Designing a nanobody against a DUF1830 domain-containing protein

The site on this DUF1830 domain-containing protein from Nodosilinea poses a problem of mixed chemistry. Leucines and tyrosines share its strands with charged side chains, beside loops carrying prolines and polar groups. A nanobody must cover the greasy surface while compensating any polar atoms it takes away from water.

Target sequence: MAYILSLLATESPTKSTPPLLCYHINDTCTTQIVRVMRASVCHFERIIFAGERILFEAFPDSYLEISSSLLGETLTSQIACRLLQVSEWAEA

Starting nanobody: QVQLQESGGGLVQAGGSLRLSCAASGNTSRINFMGWYRQAPGKEREFVAGIIRAGFIFYADSVKGRFTISRDNAKNTVYLQMNSLKPEDTAVYYCAVYADLGDDPYESARYWGQGTQVTVSS

This is the structural model for those sequences.
Amino acid sequence: MAYILSLLATESPTKSTPPLLCYHINDTCTTQIVRVMRASVCHFERIIFAGERILFEAFPDSYLEISSSLLGETLTSQIACRLLQVSEWAEA
Amino acid sequence: QVQLQESGGGLVQAGGSLRLSCAASGNTSRINFMGWYRQAPGKEREFVAGIIRAGFIFYADSVKGRFTISRDNAKNTVYLQMNSLKPEDTAVYYCAVYADLGDDPYESARYWGQGTQVTVSS
């Protein structure tokens, strides 16, 4: 199982506006294409194989677009990056 | 609210090893990530390795198999063991911590260390 990490370009240490730190796992059996989107602009794209995890930085108003292909169909879903923060736990 | 103390940098020949340490102090109970970034002159700062609170570990592709990150939870300390160093690993290495702020789960803070120079000569 491989860990794949891609980060947005980091800012100067003197910047006061930090990005969100986000986490995603492909817990499906299919390969995913994952895109970090902001206002319909793709800032980052990765191919995420089954069982792989990605740690990434995102602006607070970003969303993650997850695309996979099943039986010739492209299935796409979106989730706000605020919901993917490492501080968020799936089960309360 | 979180203070970081880095150590372990220096000058080493290619193929050598170094171990970096970063100890967190202050309000450490809300830390959800500890890790390392690096910045070479004229380049953007890039992720190197990190550990999230759940225990999963992440590496940049350029360091996989050569660098090992570990954490001592009792000391709130993260370590970066750097083996098989190459001249392209030359950079200032920064410890980074993300921690939640207050009661708002969507507000977090990122803390940087002062940076420690790693220089790999050929």

All structures and changes in binding here come from computation, not experiment. Numbering is sequential along each chain. Swaps are always in the binder and are made on the best design so far, called the working design.

1. Does the Tyr98→Phe/Asp100→Asn design show enhanced affinity over the starting nanobody? No, predicted affinity is comparable, and the start remains the working design. Without its hydroxyl, CDR3 residue 98 loses a hydrogen bond to target Glu57, but in a shifted pose the ring lies against target Pro19, Leu21 and Glu57, which may compensate. Residue 100 only grazes target Ser87 either way.

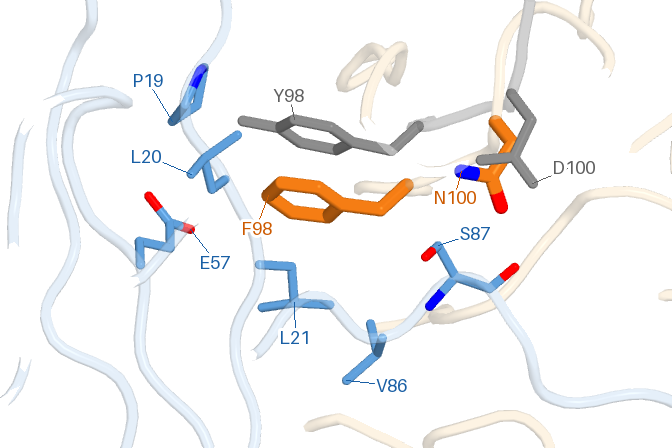
Tyr98→Phe/Asp100→Asn, with old side chains gray, new ones orange, and target residues including Leu21, Glu57 and Ser87 blue. Only one of the repeated predictions is pictured each time, with dashes for its possible hydrogen bonds; the text counts only contacts that most of the models share.

2. Suppose Asn32→Trp/Phe33→Arg is introduced into CDR1. What happens to binding? It probably weakens, and no reliable pose emerges. In the working design, Asn32 touches target Val86, while Phe33 covers target Leu21 and Leu55. A charge plausibly suits those leucines poorly, though tryptophan's bulk could also be responsible.

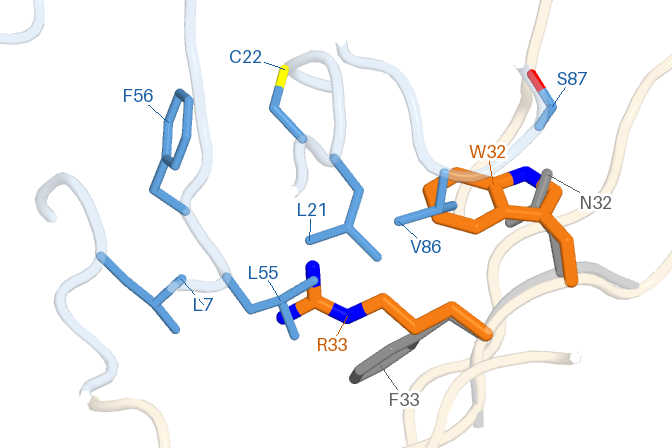
Asn32→Trp/Phe33→Arg laid onto the earlier pose, near target Leu21, Leu55 and Val86.

3. Would Ala54→Lys/Ser108→Tyr make the binder better? Probably, yes, and both swaps are carried forward. In CDR3, serine hardly reaches the target, whereas Tyr108 rests on target Pro18, Pro19 and Leu20 and hydrogen-bonds to the Pro18 backbone. Lys54 in CDR2 merely brushes target Glu91. The pose shifts, and binder Tyr98 trades its bond to target Glu57 for the Pro19 backbone. Aromatic rings pack well on proline, but neither swap is tested alone.

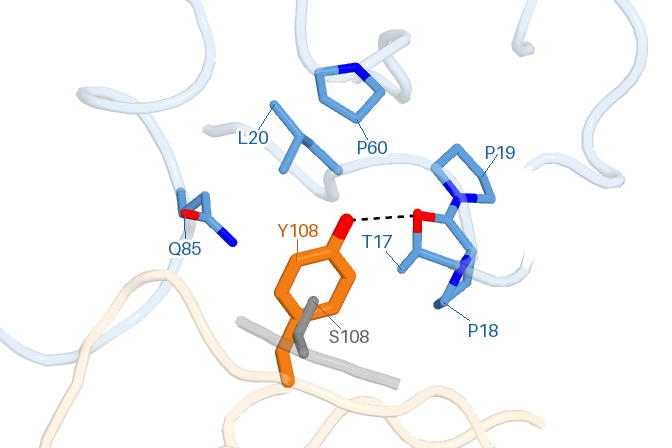
Ser108→Tyr beside target Pro18, Pro19 and Leu20.

4. Is it correct to say that Asp100→Gln/Arg110→Lys outperforms the working design? No, it is predicted to underperform badly, with no dependable pose. Before these CDR3 swaps, Asp100 hydrogen-bonds to target Ser87, and Arg110 lies along target Pro18 and Pro19 while forming a salt bridge with Glu57. Lysine keeps the charge but may miss arginine's broad, flat tip.

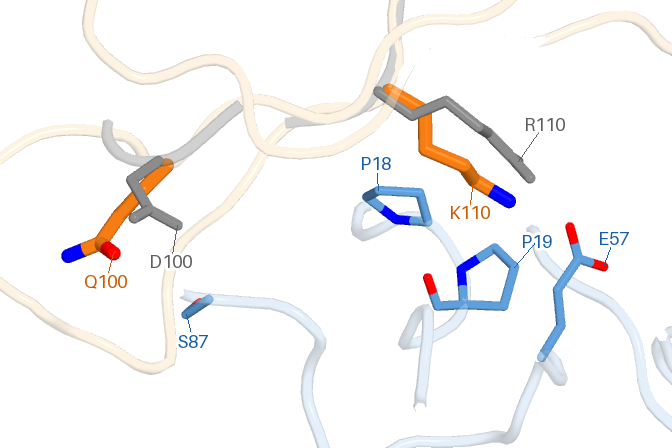
Asp100→Gln/Arg110→Lys laid onto the earlier pose, near target Pro18, Pro19, Glu57 and Ser87.

5. Suppose Phe56→Asp/Arg110→Trp is present. Does the nanobody become a poorer binder? No, it is predicted to be a far better one, and it becomes the working design. In CDR2, Phe56 simply leans on target Tyr23 and Arg53, whereas aspartate hydrogen-bonds to the first and forms a salt bridge with the second. Trp110 gives up the salt bridge to target Glu57 but covers target Pro18 and Leu21 and bonds to the Pro19 backbone. Binder Lys54 now bonds to target Tyr23, and binder Tyr98 switches to the target's Leu21 backbone. Either swap, or both, may drive the gain.

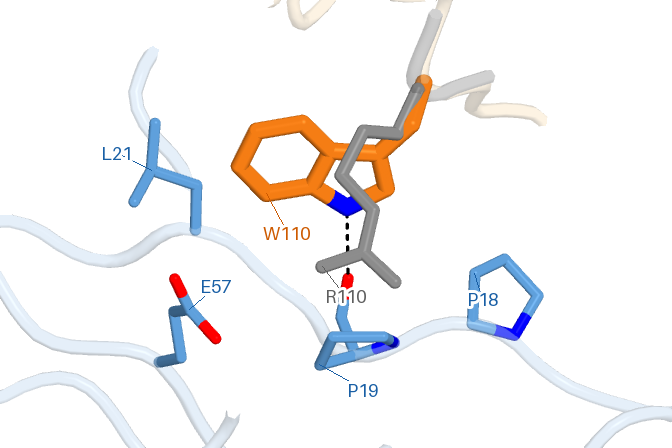
Arg110→Trp beside target Pro18, Pro19, Leu21 and Glu57.

6. Does Met34→Arg/Ile57→Leu enhance affinity over the working design? No, computed affinity is comparable, so neither swap is kept. Residue 34 in CDR1 makes no lasting contact in either form, and residue 57 in CDR2 loses only a faint touch on target Ala2.

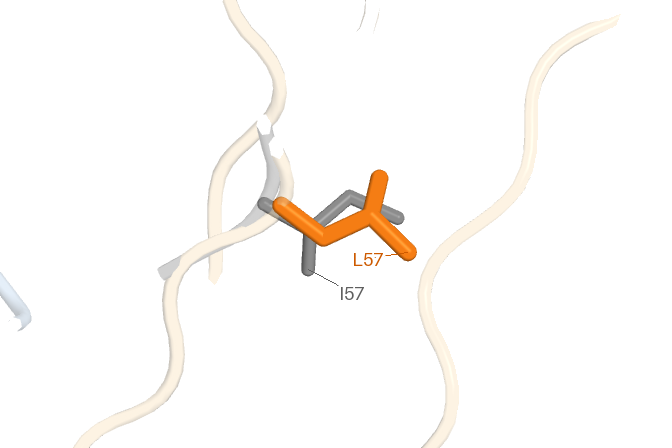
Ile57→Leu, with no target residue near enough to draw.

7. Suppose Gly102→Pro/Glu107→Gly is introduced. What happens to binding? Probably little changes, and the working design stands. Neither CDR3 position engages the target steadily before or after. Neighboring contacts, including binder Pro105's backbone bond to target Gln85, disappear at no evident net cost.

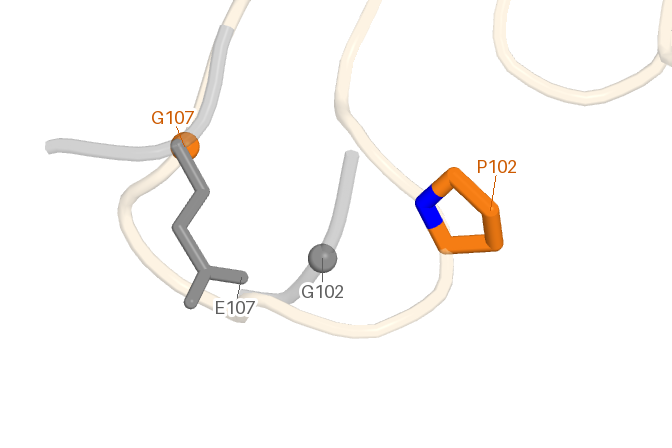
Gly102→Pro/Glu107→Gly, with the old binder laid onto the new pose and no target residue close enough to draw.

8. Would Asn32→Thr/Tyr98→Ile make the binder better? Probably not; it looks far worse. Threonine loses Asn32's hydrogen bonds to the target backbone at Val86 and Glu88. Tyr98 touches target Leu20, Leu21 and Val86 and bonds to Gln85 and the Leu21 backbone, whereas isoleucine keeps only the Leu21 packing. Both branched replacements seem to lack the necessary reach.

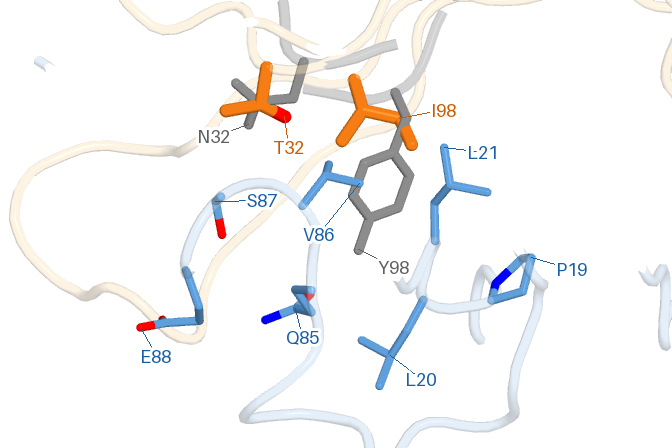
Asn32→Thr/Tyr98→Ile near target Leu21, Gln85, Val86 and Glu88.

9. Is it correct to say that Tyr98→Trp/Tyr108→Thr outperforms the working design? No, it is predicted to underperform. Trp98 keeps tyrosine's hydrophobic partners but exchanges its hydrogen bonds for a link to the target's Val86 backbone. Thr108 bonds to target Gln85 and leaves Pro18 and Leu20, so lost coverage may contribute.

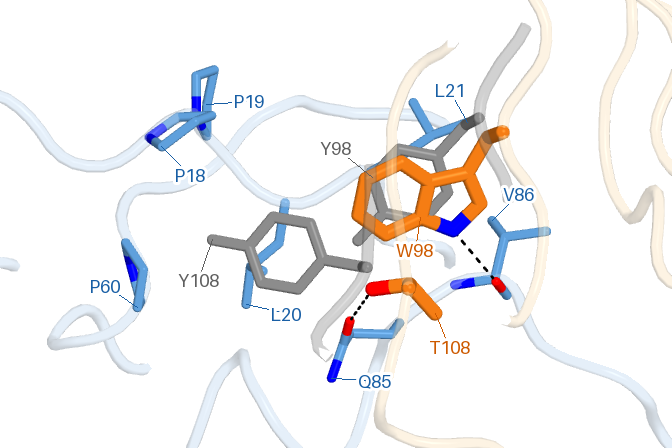
Tyr98→Trp/Tyr108→Thr near target Pro18, Leu20, Gln85 and Val86.

10. Suppose Tyr59→Met/Pro105→Gln is present. Is this a poorer binder? No, it is modelled as about equally good, and it is not adopted. Residue 59 in CDR2 only skims the target's N-terminal stretch either way. Gln105 in CDR3 loses the backbone bond to target Gln85, which again looks dispensable.

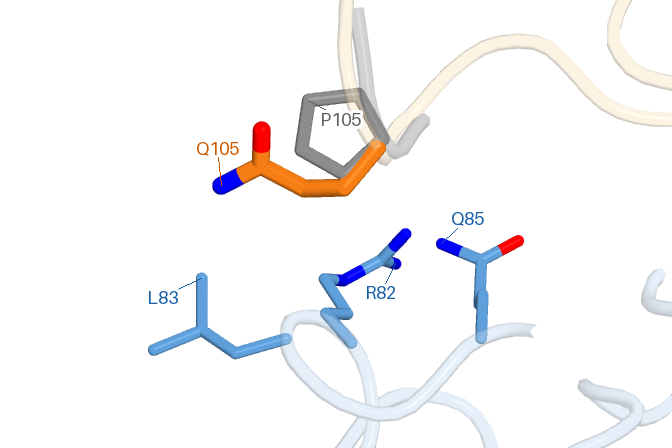
Pro105→Gln beside target Arg82, Leu83 and Gln85.

11. Does the Tyr98→Lys/Trp110→His design show enhanced affinity? No, predicted affinity is greatly diminished, and the pose is uncertain. Both original rings cover target Leu21 and bond to the target backbone. A charged chain and a smaller, more polar ring probably cannot replace that combination.

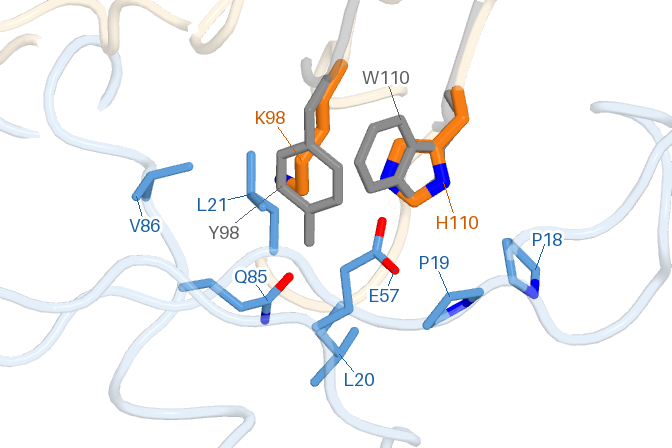
Tyr98→Lys/Trp110→His with target Pro18, Pro19, Leu21 and Gln85.

12. Suppose Phe58→Ile/Tyr108→Phe is introduced. What happens to binding? It probably weakens sharply. Phe58 in CDR2 spans target Ala2, Tyr23, Arg53, Ile54 and Leu55, while isoleucine reaches only Leu55. The pose shifts, and Phe108, lacking the hydroxyl that bonds to target Pro18, moves to target Gln85, Val86 and Ser87. Either loss could matter.

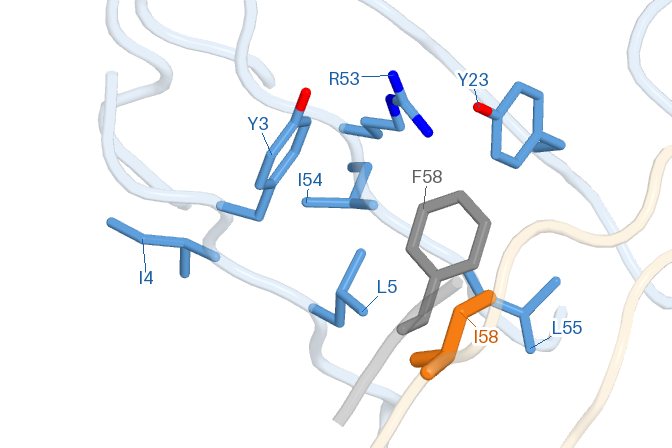
Phe58→Ile near target Tyr23, Arg53, Ile54 and Leu55.

13. Would Tyr98→Arg/Pro105→Asp make the binder better? Probably not; it looks much worse. Arg98 retains target Leu21, Val86 and Gln85 as partners but loses Leu20 and the Leu21 backbone bond as the pose shifts. Asp105 preserves the backbone bond to target Gln85, so the contacts point tentatively to position 98.

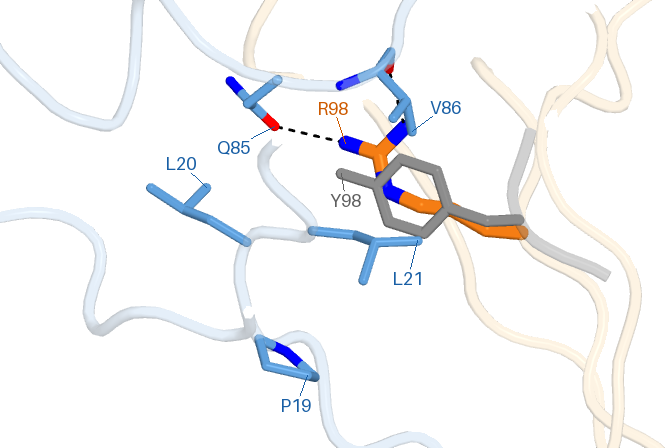
Tyr98→Arg beside target Leu20, Leu21, Gln85 and Val86.

14. Is it correct to say that Arg53→Leu/Trp110→Lys outperforms the working design? No, it is predicted to fall far short. Binder Leu53 in CDR2 keeps contact with target Glu88 and adds Trp89. In a shifted pose, Lys110 pairs with target Glu57, but tryptophan's contacts vanish, as does the hold of binder framework Tyr37 on that glutamate. The salt bridge appears to be poor compensation.

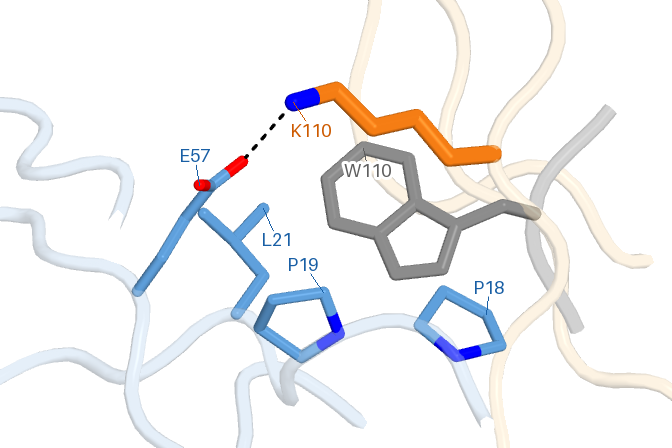
Trp110→Lys beside target Pro18, Pro19, Leu21 and Glu57.

15. Suppose Asp56→Glu/Trp110→Phe is present. Does the nanobody become a poorer binder? Yes, a far poorer one by prediction. Glu56 preserves the bonds to target Tyr23 and Arg53. Phe110 still touches target Leu21 but loses Pro18 and has no ring NH to offer the Pro19 backbone. That is the likelier cause, though glutamate's extra length could contribute.

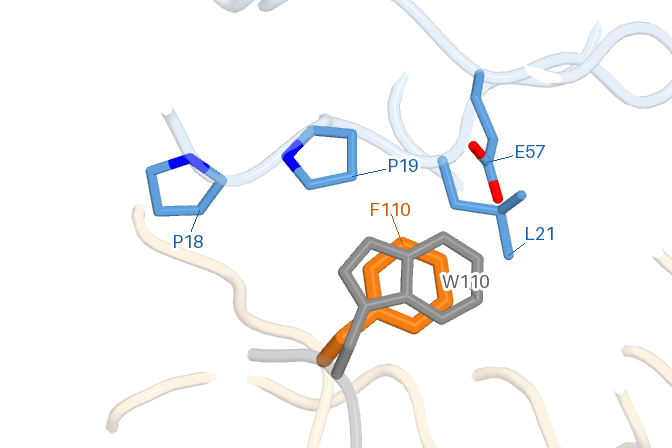
Trp110→Phe beside target Pro18, Pro19 and Leu21.

16. Does Asp100→Arg/Tyr108→Phe enhance affinity? No, expected affinity is comparable, and the working design stays. Arg100 gains a salt bridge with target Glu88, while Phe108 leaves target Pro18 and Leu20 for Gln85. Gain and loss may cancel, or the hydroxyl may matter little, which would implicate Phe58→Ile in design 12.

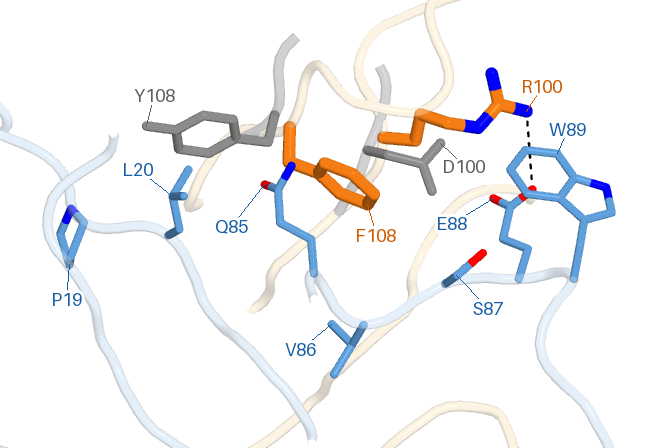
Asp100→Arg/Tyr108→Phe near target Leu20, Gln85 and Glu88.

17. Suppose Tyr98→Arg/Tyr108→Ser is introduced. What happens to binding? It probably weakens greatly. Arg98 hydrogen-bonds to target Gln85 and the Pro19 backbone but loses Leu20 and Val86, and Ser108 scarcely reaches the target. Polar contacts seem unable to make up for the missing rings.

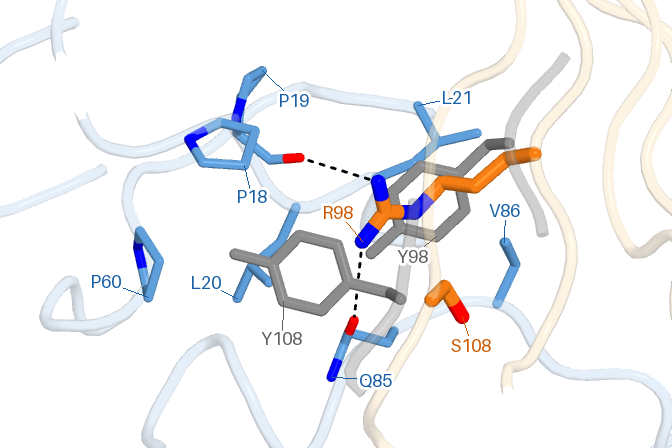
Tyr98→Arg/Tyr108→Ser near target Pro18, Pro19, Leu20 and Gln85.

18. Would Phe58→Trp/Tyr98→Trp make the binder better? Probably not; it looks worse. Trp58 keeps phenylalanine's partners and adds packing and a backbone bond at target Tyr3. Trp98, however, loses target Leu20 and tyrosine's hydrogen bonds. That loss may outweigh the additions, or the larger ring at 58 may itself fit less well.

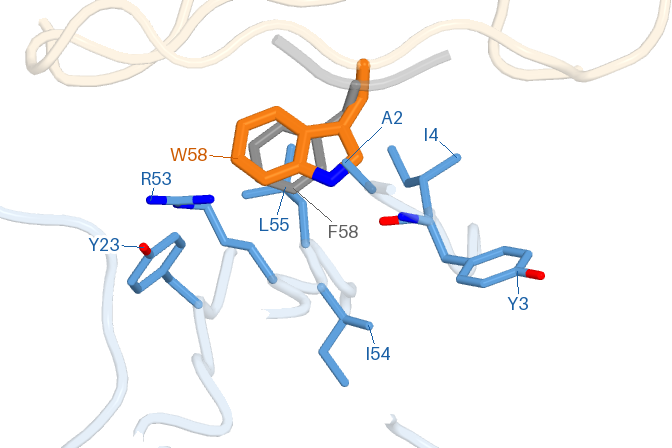
Phe58→Trp near target Tyr3, Tyr23, Arg53 and Leu55.

19. Is it correct to say that Phe58→Trp/Tyr98→Gln outperforms the working design? No, it is predicted to underperform severely, with no trustworthy pose to inspect. Only residue 98 differs from design 18, suggesting that glutamine is a poorer substitute than tryptophan for the tyrosine lying on target Leu20, Leu21 and Val86.

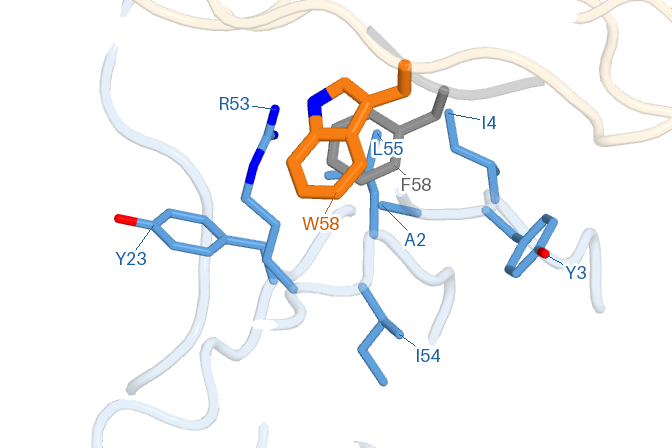
Phe58→Trp with target Tyr23, Arg53, Ile54 and Leu55.

The best overall is design 5, carrying Ala54→Lys/Phe56→Asp/Ser108→Tyr/Arg110→Trp. It is predicted to bind far better than the start, with moderate confidence in its modelled interface.

Final sequence: QVQLQESGGGLVQAGGSLRLSCAASGNTSRINFMGWYRQAPGKEREFVAGIIRKGDIFYADSVKGRFTISRDNAKNTVYLQMNSLKPEDTAVYYCAVYADLGDDPYEYAWYWGQGTQVTVSS

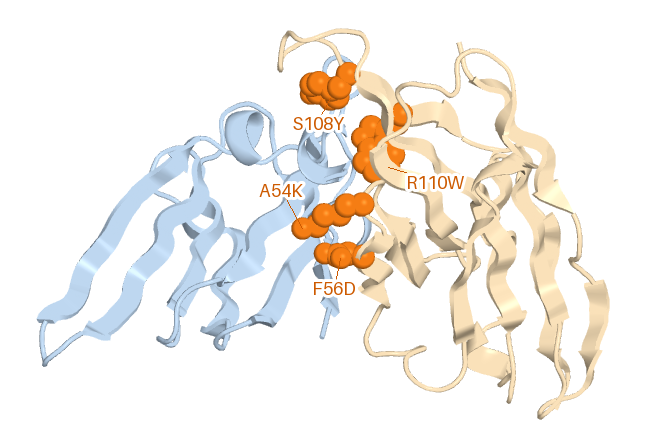
The final complex, with the target pale blue, the binder pale orange and side chains that differ from the start as orange spheres.

Against this target, the predictions favor CDR3 aromatics that both cover hydrophobic surface and hydrogen-bond to the backbone from target Pro18 to Leu21: Tyr98, Trp110 and, less strictly, Tyr108. Phenylalanine at 98 looks tolerable, but is tried only in the starting nanobody. In CDR2, they favor the ring of Phe58, an acidic Asp56 facing target Tyr23 and Arg53, and Lys54 bonding to that same tyrosine. In CDR1, they favor keeping Asn32 for its backbone bonds and Phe33 over the target's leucines.

Because swaps come in pairs, these individual preferences are inferences. The predictions argue against charged or nonaromatic replacements at binder position 98, smaller rings or lysine at 110, and losing the ring at 33 or 58. They show little to gain from the swaps tried at binder positions 34, 57, 59, 102, 105 and 107.